Q: The target is a tail assembly chaperone from Wphvirus, with this sequence: MIKSFDFNSDSENIFATMHLRLTDKGKFKLTIREYETEEKTGPNRKQTAVLDVAETHKLLYNLEKKLNEYAHRASTMTIIREYYSSNYLEGVSTWMLEDKSMFGMATLDPVDIHNVAFFKLRKFQEVINAVRIIAVRQEEMSRAKTLKK

The starting design is a 93-residue minibinder: GAEEFLESYIEANEKGYSPAAARSGRLSDEQAAILRDFVDRYGAADFIRLLQLASSEAFNESASKKRQDLAAQLLRQLLAFMHRNPDAFAEYN

The two are predicted to dock like this:
């Protein structure tokens, strides 16, 4: 059973990784780490957004919307900010870079530094697929917990 | 507008540049005031254009590493500003 997915950011000067994980408690954790070096070893800055089922579906919808805007060559840039209120003022932003055919994602911090990652089209599609897989499994875990009562 | 702001930001920050300093993207009160003035003067649409330009320059492989790093630094500050001011950008969600 696949529980997590890892993606390297496609930027050569922002050394970031994104880790997508479904926890044993049924929470979706989206973590962006920014490293000091291209090798992505050693010191890093970690930021995590934690999403319940509804929030995961909102993220998935927004990511698919961005891909659809790209596929239809829409010229309007949209930045989607989601505040996840389930104990945190953290969130995830997504946007599209029209001139580079890249998609930005950022973990939001209410006070401090926002970590960013960028994905070219093919990798962005893989990210969407990973979120979709997690969303399905997350909903299954939520249903299983309800049925135990 | 947005193009002039990006160039002015890069120029103003070139002297103090180091890779470590450029990765520090904290939005200072001074910079937040400058960005507030930008939005008041040019509007939220031009702010979004500035964010797009900074994002594009951060990945412009034809630009120097210093220029790319400073554009990425600005990008982080723009994201932080939008986060702190959600009402000003509600129509662009």
């Amino acid at each position: 059973m696949i529980k997590s997915f890892d993606f390297n950011s496609d930027s050569e000067n922002i050394f970031a990784t994104m880790h997508l994980r479904l926890t044993d408690k049924g929470k979706f954790k989206l973590t962006i780490r920014e490293y000091e070096t291209e090798e992505k070893t050693g010191p890093n800055r970690k930021q995590t957004a934690v999403l319940d089922v509804a929030e995961t579906h909102k993220l998935l919808y927004n990511l698919e919307k961005k891909l659809n805007e790209y596929a239809h060559r829409a010229s309007t840039m949209t930045i989607i900010r989601e505040y996840y209120s389930s104990n945190y003022l953290e969130g995830v932003s997504t946007w599209m870079l029209e001139d580079k055919s890249m998609f930005g994602m950022a973990t939001l911090d209410p006070v401090d530094i926002h970590n960013v990652a960028f994905f070219k089209l093919r990798k962005f599609q893989e990210v969407i697929n990973a979120v979709r897989i997690i969303a399905v499994r997350q909903e299954e875990m939520s249903r299983a917990k309800t049925l135990k009562k | 507008g947005a193009e002039e702001f990006l160039e002015s930001y890069i120029e103003a920050n070139e002297k103090g540049y180091s890779p470590a300093a450029a990765r520090s993207g904290r939005l200072s009160d001074e910079q937040a005031a400058i960005l507030r003035d930008f939005v008041d003067r040019y509007g939220a649409a031009d702010f979004i254009r500035l964010l797009q330009l900074a994002s594009s320059e951060a990945f412009n492989e034809s630009a120097s590493k210093k220029r790319q790093d400073l554009a990425a630094q600005l990008l982080r500050q723009l994201l932080a500003f939008m986060h702190r001011n959600p009402d000003a950008f509600a129509e662009y969600n």

How does it sit on the target?

A: The structures and outcomes here are all computed, not measured, with each effect inferred by comparing predicted interfaces. The binder leans mainly on helices 4 and 5. Its S55, L75 and L79 meet target W95, its F59 lies against target S11, L97, M102 and F118, and its R76 forms a salt bridge with target E34. From helix 2, binder R23 reaches target E36.

Q: What does F59Q, in helix 4, do?

A: Predicted affinity rises sharply. Glutamine keeps the phenylalanine's contacts with target S11, L97 and F118, loses M102, and adds hydrogen bonds to S11 and N13. An amide probably suits this polar rim of a hydrophobic patch better than a ring that cannot make those bonds. This candidate becomes the best design so far.

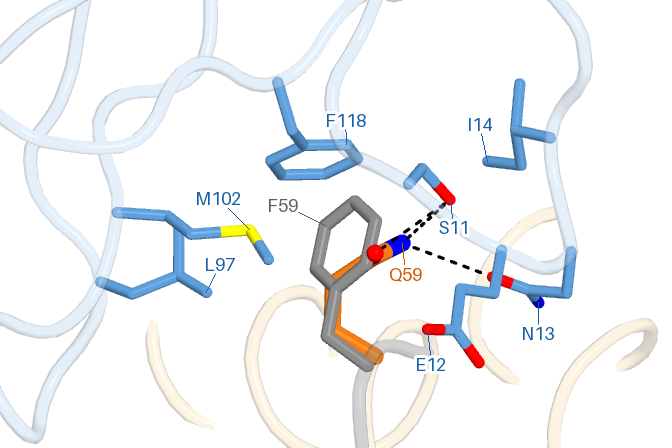
F59Q beside target S11, N13, L97 and F118, with the old side chain gray, the new one orange and target residues blue. Here and below, any dashes link polar atoms that lie close in one sampled model; some don't hold up in repeat predictions, and the text doesn't count them.

Q: How about P86Y, in the loop after helix 5?

A: Predicted affinity stays about level. Proline only grazes target R81 and Y83, whereas tyrosine rests against target Y84 and Y88. The added aromatic contact brings no clear benefit, so the binder keeps P86.

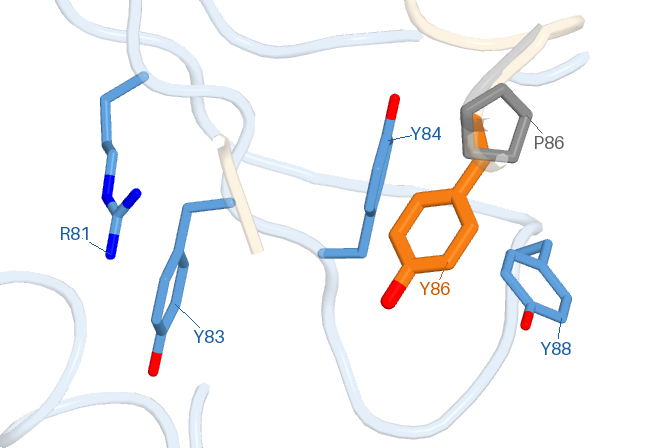
P86Y with target R81, Y83, Y84 and Y88.

Q: D69R reverses a charge on helix 5. What follows?

A: It is expected to hurt and is not kept. Either side chain just brushes target N13, but binder Q59 loses its hydrogen bond to that residue. The longer arginine may disturb this polar site, at a cost that a new bond from binder H83 to the backbone of target L89 does not repay.

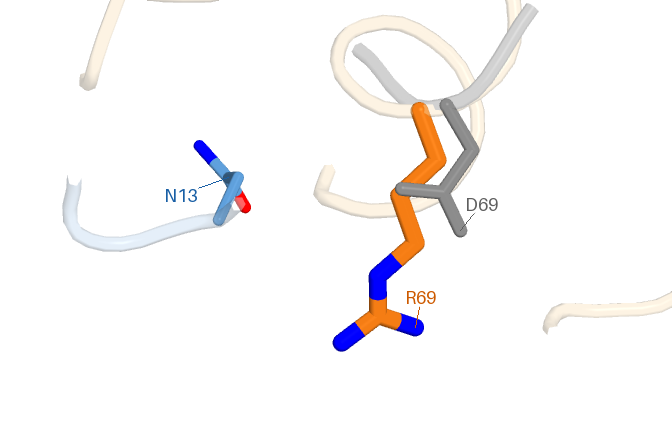
D69R next to target N13.

Q: And L79F, further along that helix?

A: This substitution is computed to be strongly unfavorable, so L79 stays. Leucine sits against target W95, and phenylalanine reaches target S93, A106 and H114 as well. However, binder L75 comes off W95, and binder R76 loses its hydrogen bond to the H114 backbone. The larger ring seems to gain contacts by displacing its neighbors.

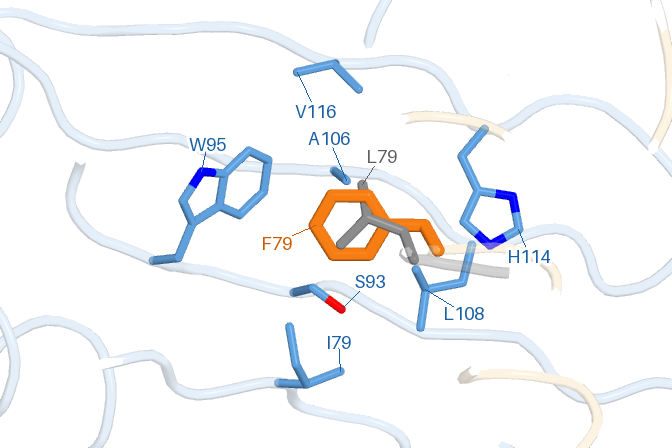
L79F among target S93, W95, A106 and H114.

Q: What happens with Q52D, L53A and Q59F together, all in helix 4?

A: Predicted affinity falls steeply, and none is kept. The shorter aspartate gives up the contacts of binder Q52 with target M77 and E98, and alanine loses a faint touch on E98. Phenylalanine at 59 removes the hydrogen bonds to target S11 and N13. Undoing the earlier gain is a likely cause, though this candidate cannot separate the three effects.

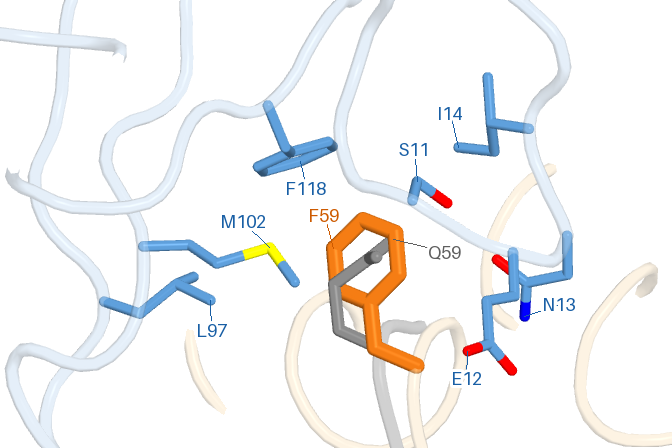
Q59F with target S11, N13, L97 and F118.

Q: What about G25E, L51Y and N93V?

A: The combination is computed to be unfavorable and is set aside. In helix 4, L51 touches target M77 and W95; tyrosine keeps W95 and trades M77 for target I80, hydrogen bonding to its backbone. In the binder's loops, position 25 has no lasting contact either way, and position 93 only skims the target around I79. These contacts do not explain the decline.

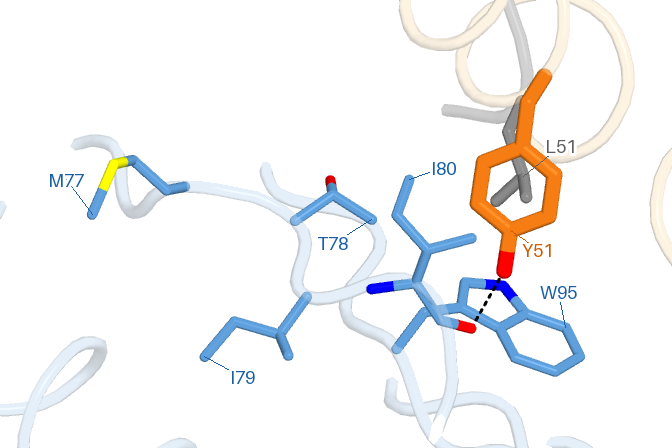
L51Y near target M77, I80 and W95.

Q: How does a candidate with Q52E, K65T and R76Q fare?

A: It is expected to hurt badly and is dropped. It cannot be placed reliably on the target, so only the old contacts are known. Binder Q52 lies against target M77 and E98. On helix 5, K65 bonds to the backbone of target N13, while R76 pairs with target E34 and bonds to the H114 backbone. Losing that salt bridge may matter, but no single substitution can be blamed.

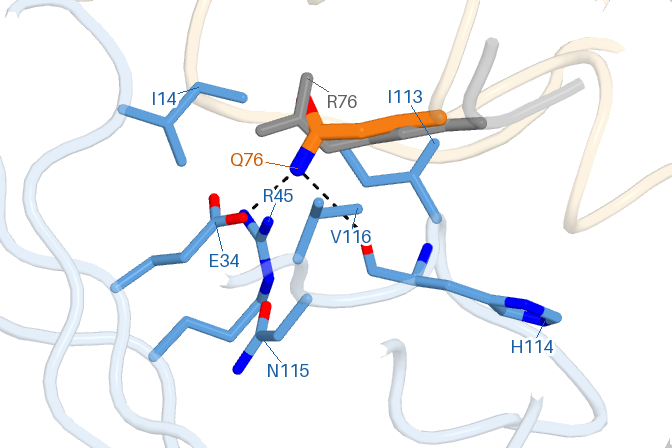
R76Q with target E34, R45 and H114.

Q: And R26G, I48V and L51F together?

A: Predicted affinity rises, and all three enter the best design so far. Loop position 26 stays at the fringe, its light touch moving from target V111 and D112 to I113. In helix 4, valine preserves isoleucine's contact with target M77, while F51 lets go of M77 and stays on target W95. Binder L75 also gains target F118. Aromatic packing against the tryptophan could contribute, but the credit belongs to the set.

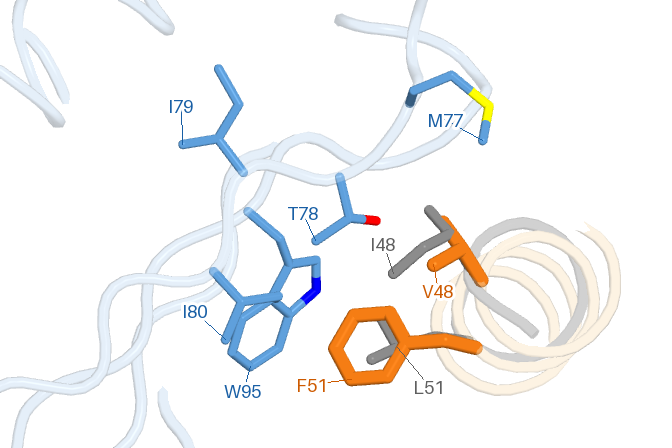
L51F and I48V beside target M77, I79, I80 and W95.

Q: What does Q59F do by itself in this design?

A: It is computed to be highly unfavorable, so Q59 remains. Both side chains contact target S11, L97, M102 and F118, but only glutamine hydrogen bonds to S11 and N13. With the packing partners unchanged, those bonds are the likeliest reason for the preference.

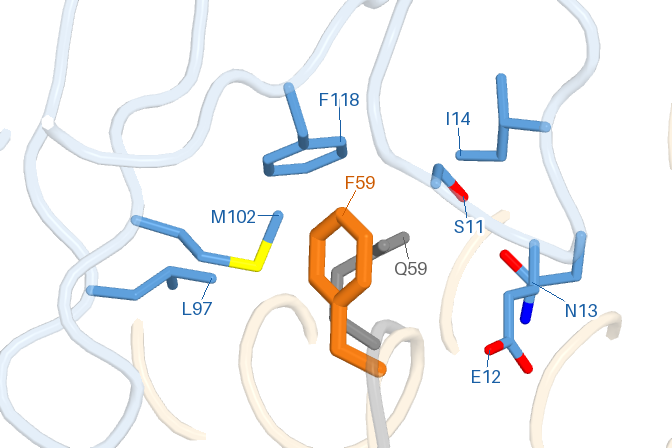
Q59F among target S11, N13, L97, M102 and F118.

Q: What comes of R76M, in helix 5?

A: Predicted affinity falls, and arginine is retained. It forms the salt bridge with target E34 and touches target I113, whereas methionine settles against target V116. The charge pair appears to be worth more than that hydrophobic contact, even with the positive target R45 close by.

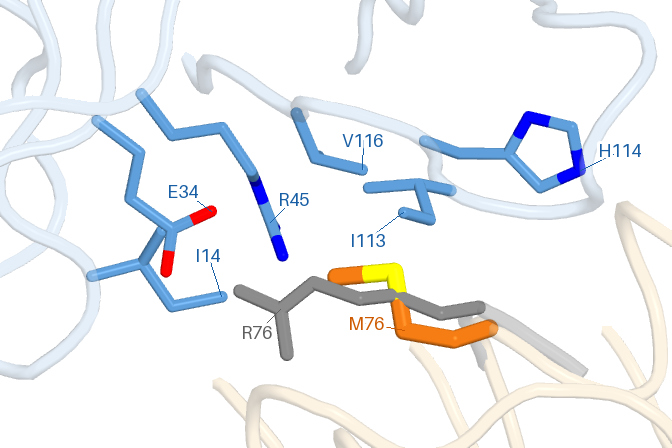
R76M near target E34, R45, I113 and V116.

Q: How does R49H, in helix 4, compare?

A: It is computed to be roughly neutral and is not carried forward. Neither side chain holds a contact with the target. Binder V48 loses target M77, and binder Q52 loses a bond to the backbone of target M96, apparently at little cost.

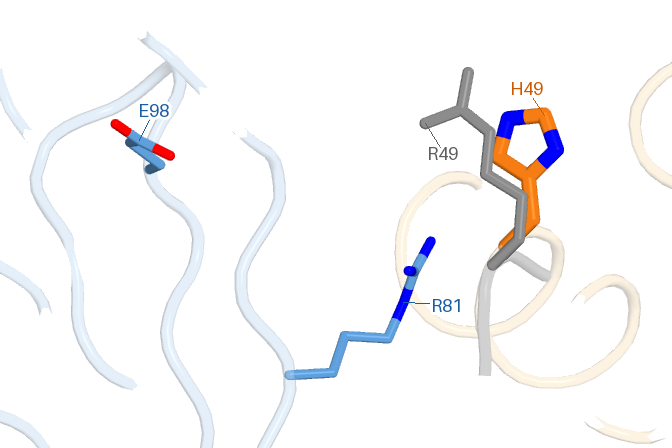
R49H with target R81 and E98.

Q: And L53M, on the same helix?

A: Predicted affinity hardly moves. Neither leucine nor methionine engages the target consistently, so exchanging these similar hydrophobic residues probably leaves the interface alone. The binder keeps L53.

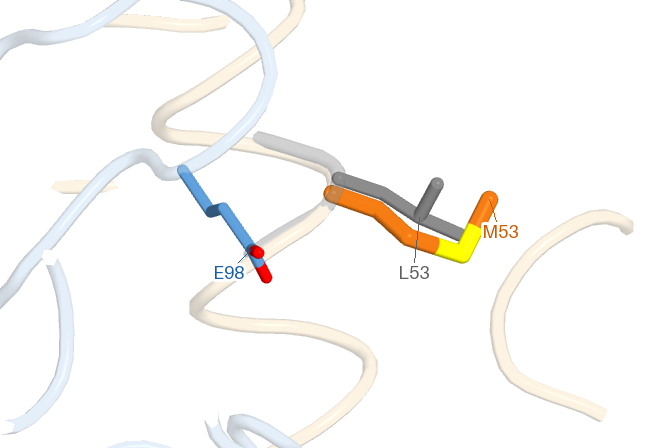
L53M with target E98.

Q: What is the effect of R23F, in helix 2?

A: It is expected to help, and it joins the best design so far. Arginine offers only a backbone hydrogen bond to target R45. Phenylalanine keeps that bond and lies against target E34, Y35, E36, P43, N44 and R45. Even charged residues have carbon-rich stretches that a ring can cover, and removing a positive charge near R45 may also contribute.

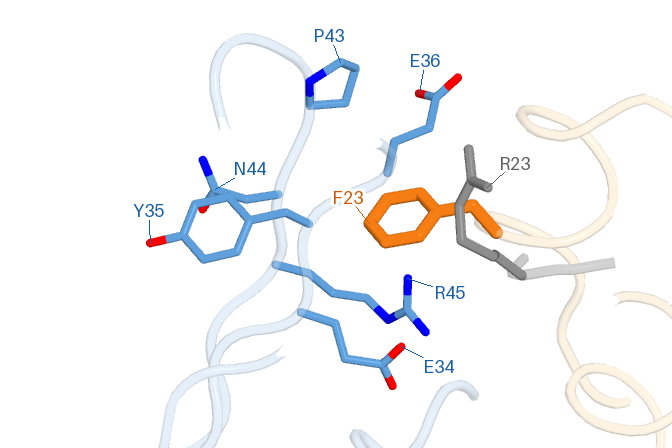
R23F beside target E34, Y35, E36, P43, N44 and R45.

Q: What about Q68Y, in helix 5?

A: Predicted affinity falls a long way, so Q68 stays. Glutamine rests against target N13 and shares a backbone hydrogen bond with it. The tyrosine candidate has no dependable placement from which to read contacts, but its rigid ring may be too bulky beside this target loop.

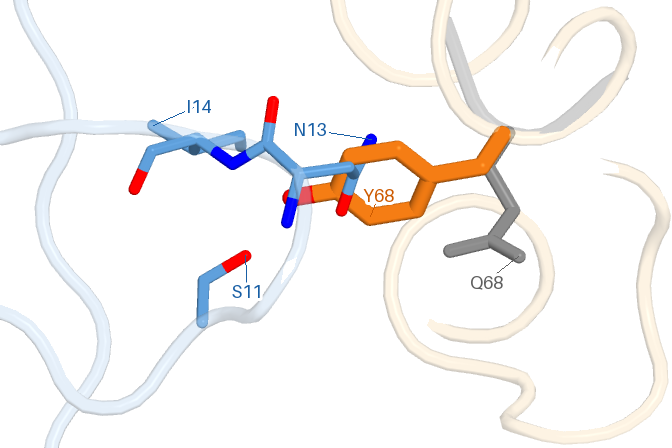
Q68Y laid onto the earlier design's pose, with target S11, N13 and I14.

Q: How do A58G, D69E and L79F do together?

A: They are expected to hurt greatly, and none is adopted. The binding arrangement becomes uncertain. Beforehand, A58 in helix 4 makes a backbone hydrogen bond to target N13, D69 in helix 5 also bonds to N13, and L79 contacts target W95, A106 and H114. L79F is costly alone in an earlier candidate, making it a suspect, though glycine could also loosen the helix and the longer glutamate could miss N13.

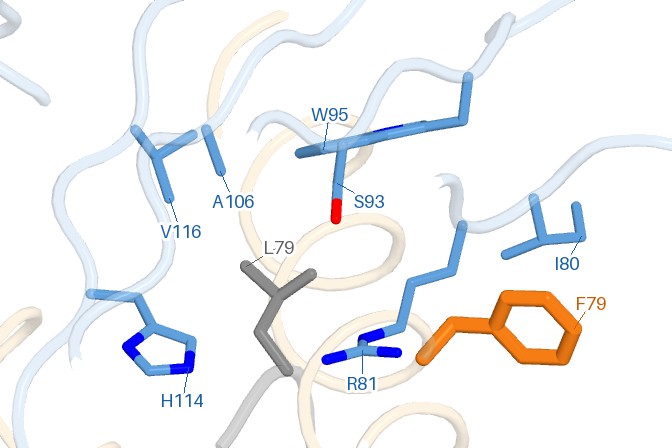
L79F overlaid on the earlier design's pose, with target S93, W95, A106 and H114.

Q: And R76E, in helix 5?

A: That substitution is computed to be very unfavorable and is rejected. There is no trustworthy pose for it, but glutamate would put a negative charge where arginine pairs with target E34. Turning attraction into repulsion would explain a heavier penalty than with neutral methionine, and nearby target R45 does not seem to compensate.

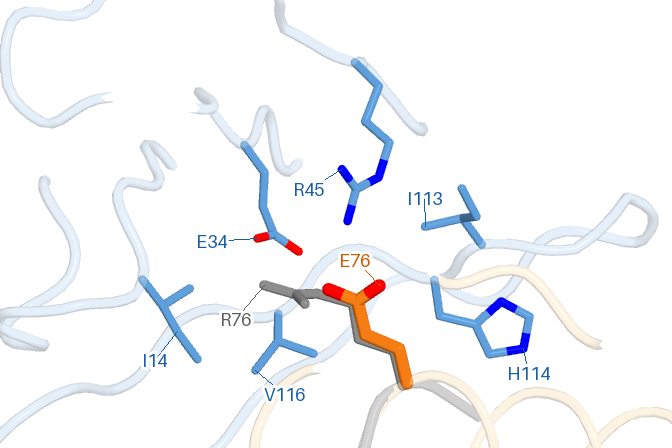
R76E placed on the earlier design's pose, with target E34 and R45.

Q: Which design comes out best overall?

A: The one carrying R23F, R26G, I48V, L51F and F59Q. Its predicted affinity is far above that of the start, and its interface is modelled with confidence. Its sequence is: GAEEFLESYIEANEKGYSPAAAFSGGLSDEQAAILRDFVDRYGAADFVRLFQLASSEAQNESASKKRQDLAAQLLRQLLAFMHRNPDAFAEYN

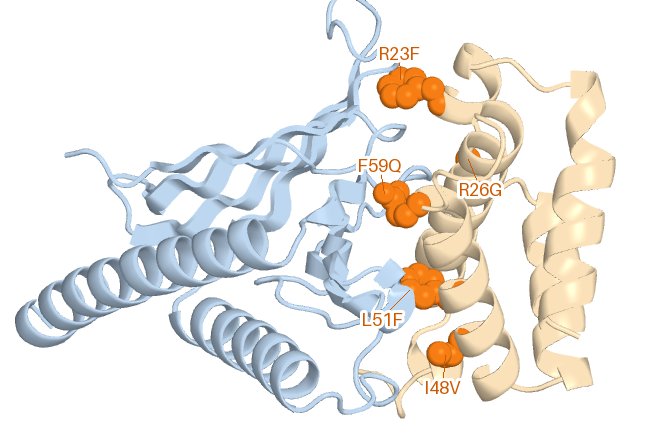
The whole final complex, with the target pale blue, the binder pale orange and side chains that differ from the start as orange spheres.

Q: What does this target want from a binder?

A: The predictions favor glutamine at binder position 59, hydrogen bonding to target S11 while lying against L97, M102 and F118. They also favor arginine at 76, opposite target E34, and phenylalanine at 23, covering the target surface around Y35 and P43.

Around target W95, the favored design places hydrophobic F51, L75 and L79, with a hydrogen bond from S55, although the support for F51 comes only from a combined change. Binder A58, Q68 and D69 hold target N13 through hydrogen bonds.

The predictions argue against phenylalanine at binder positions 59 and 79, tyrosine at 68, arginine at 69, and removing or reversing the charge at 76. The single substitutions at 49, 53 and 86 make little difference. Touching more of the target is not enough: a larger side chain appears to pay only where it fits without unsettling the key contacts around it.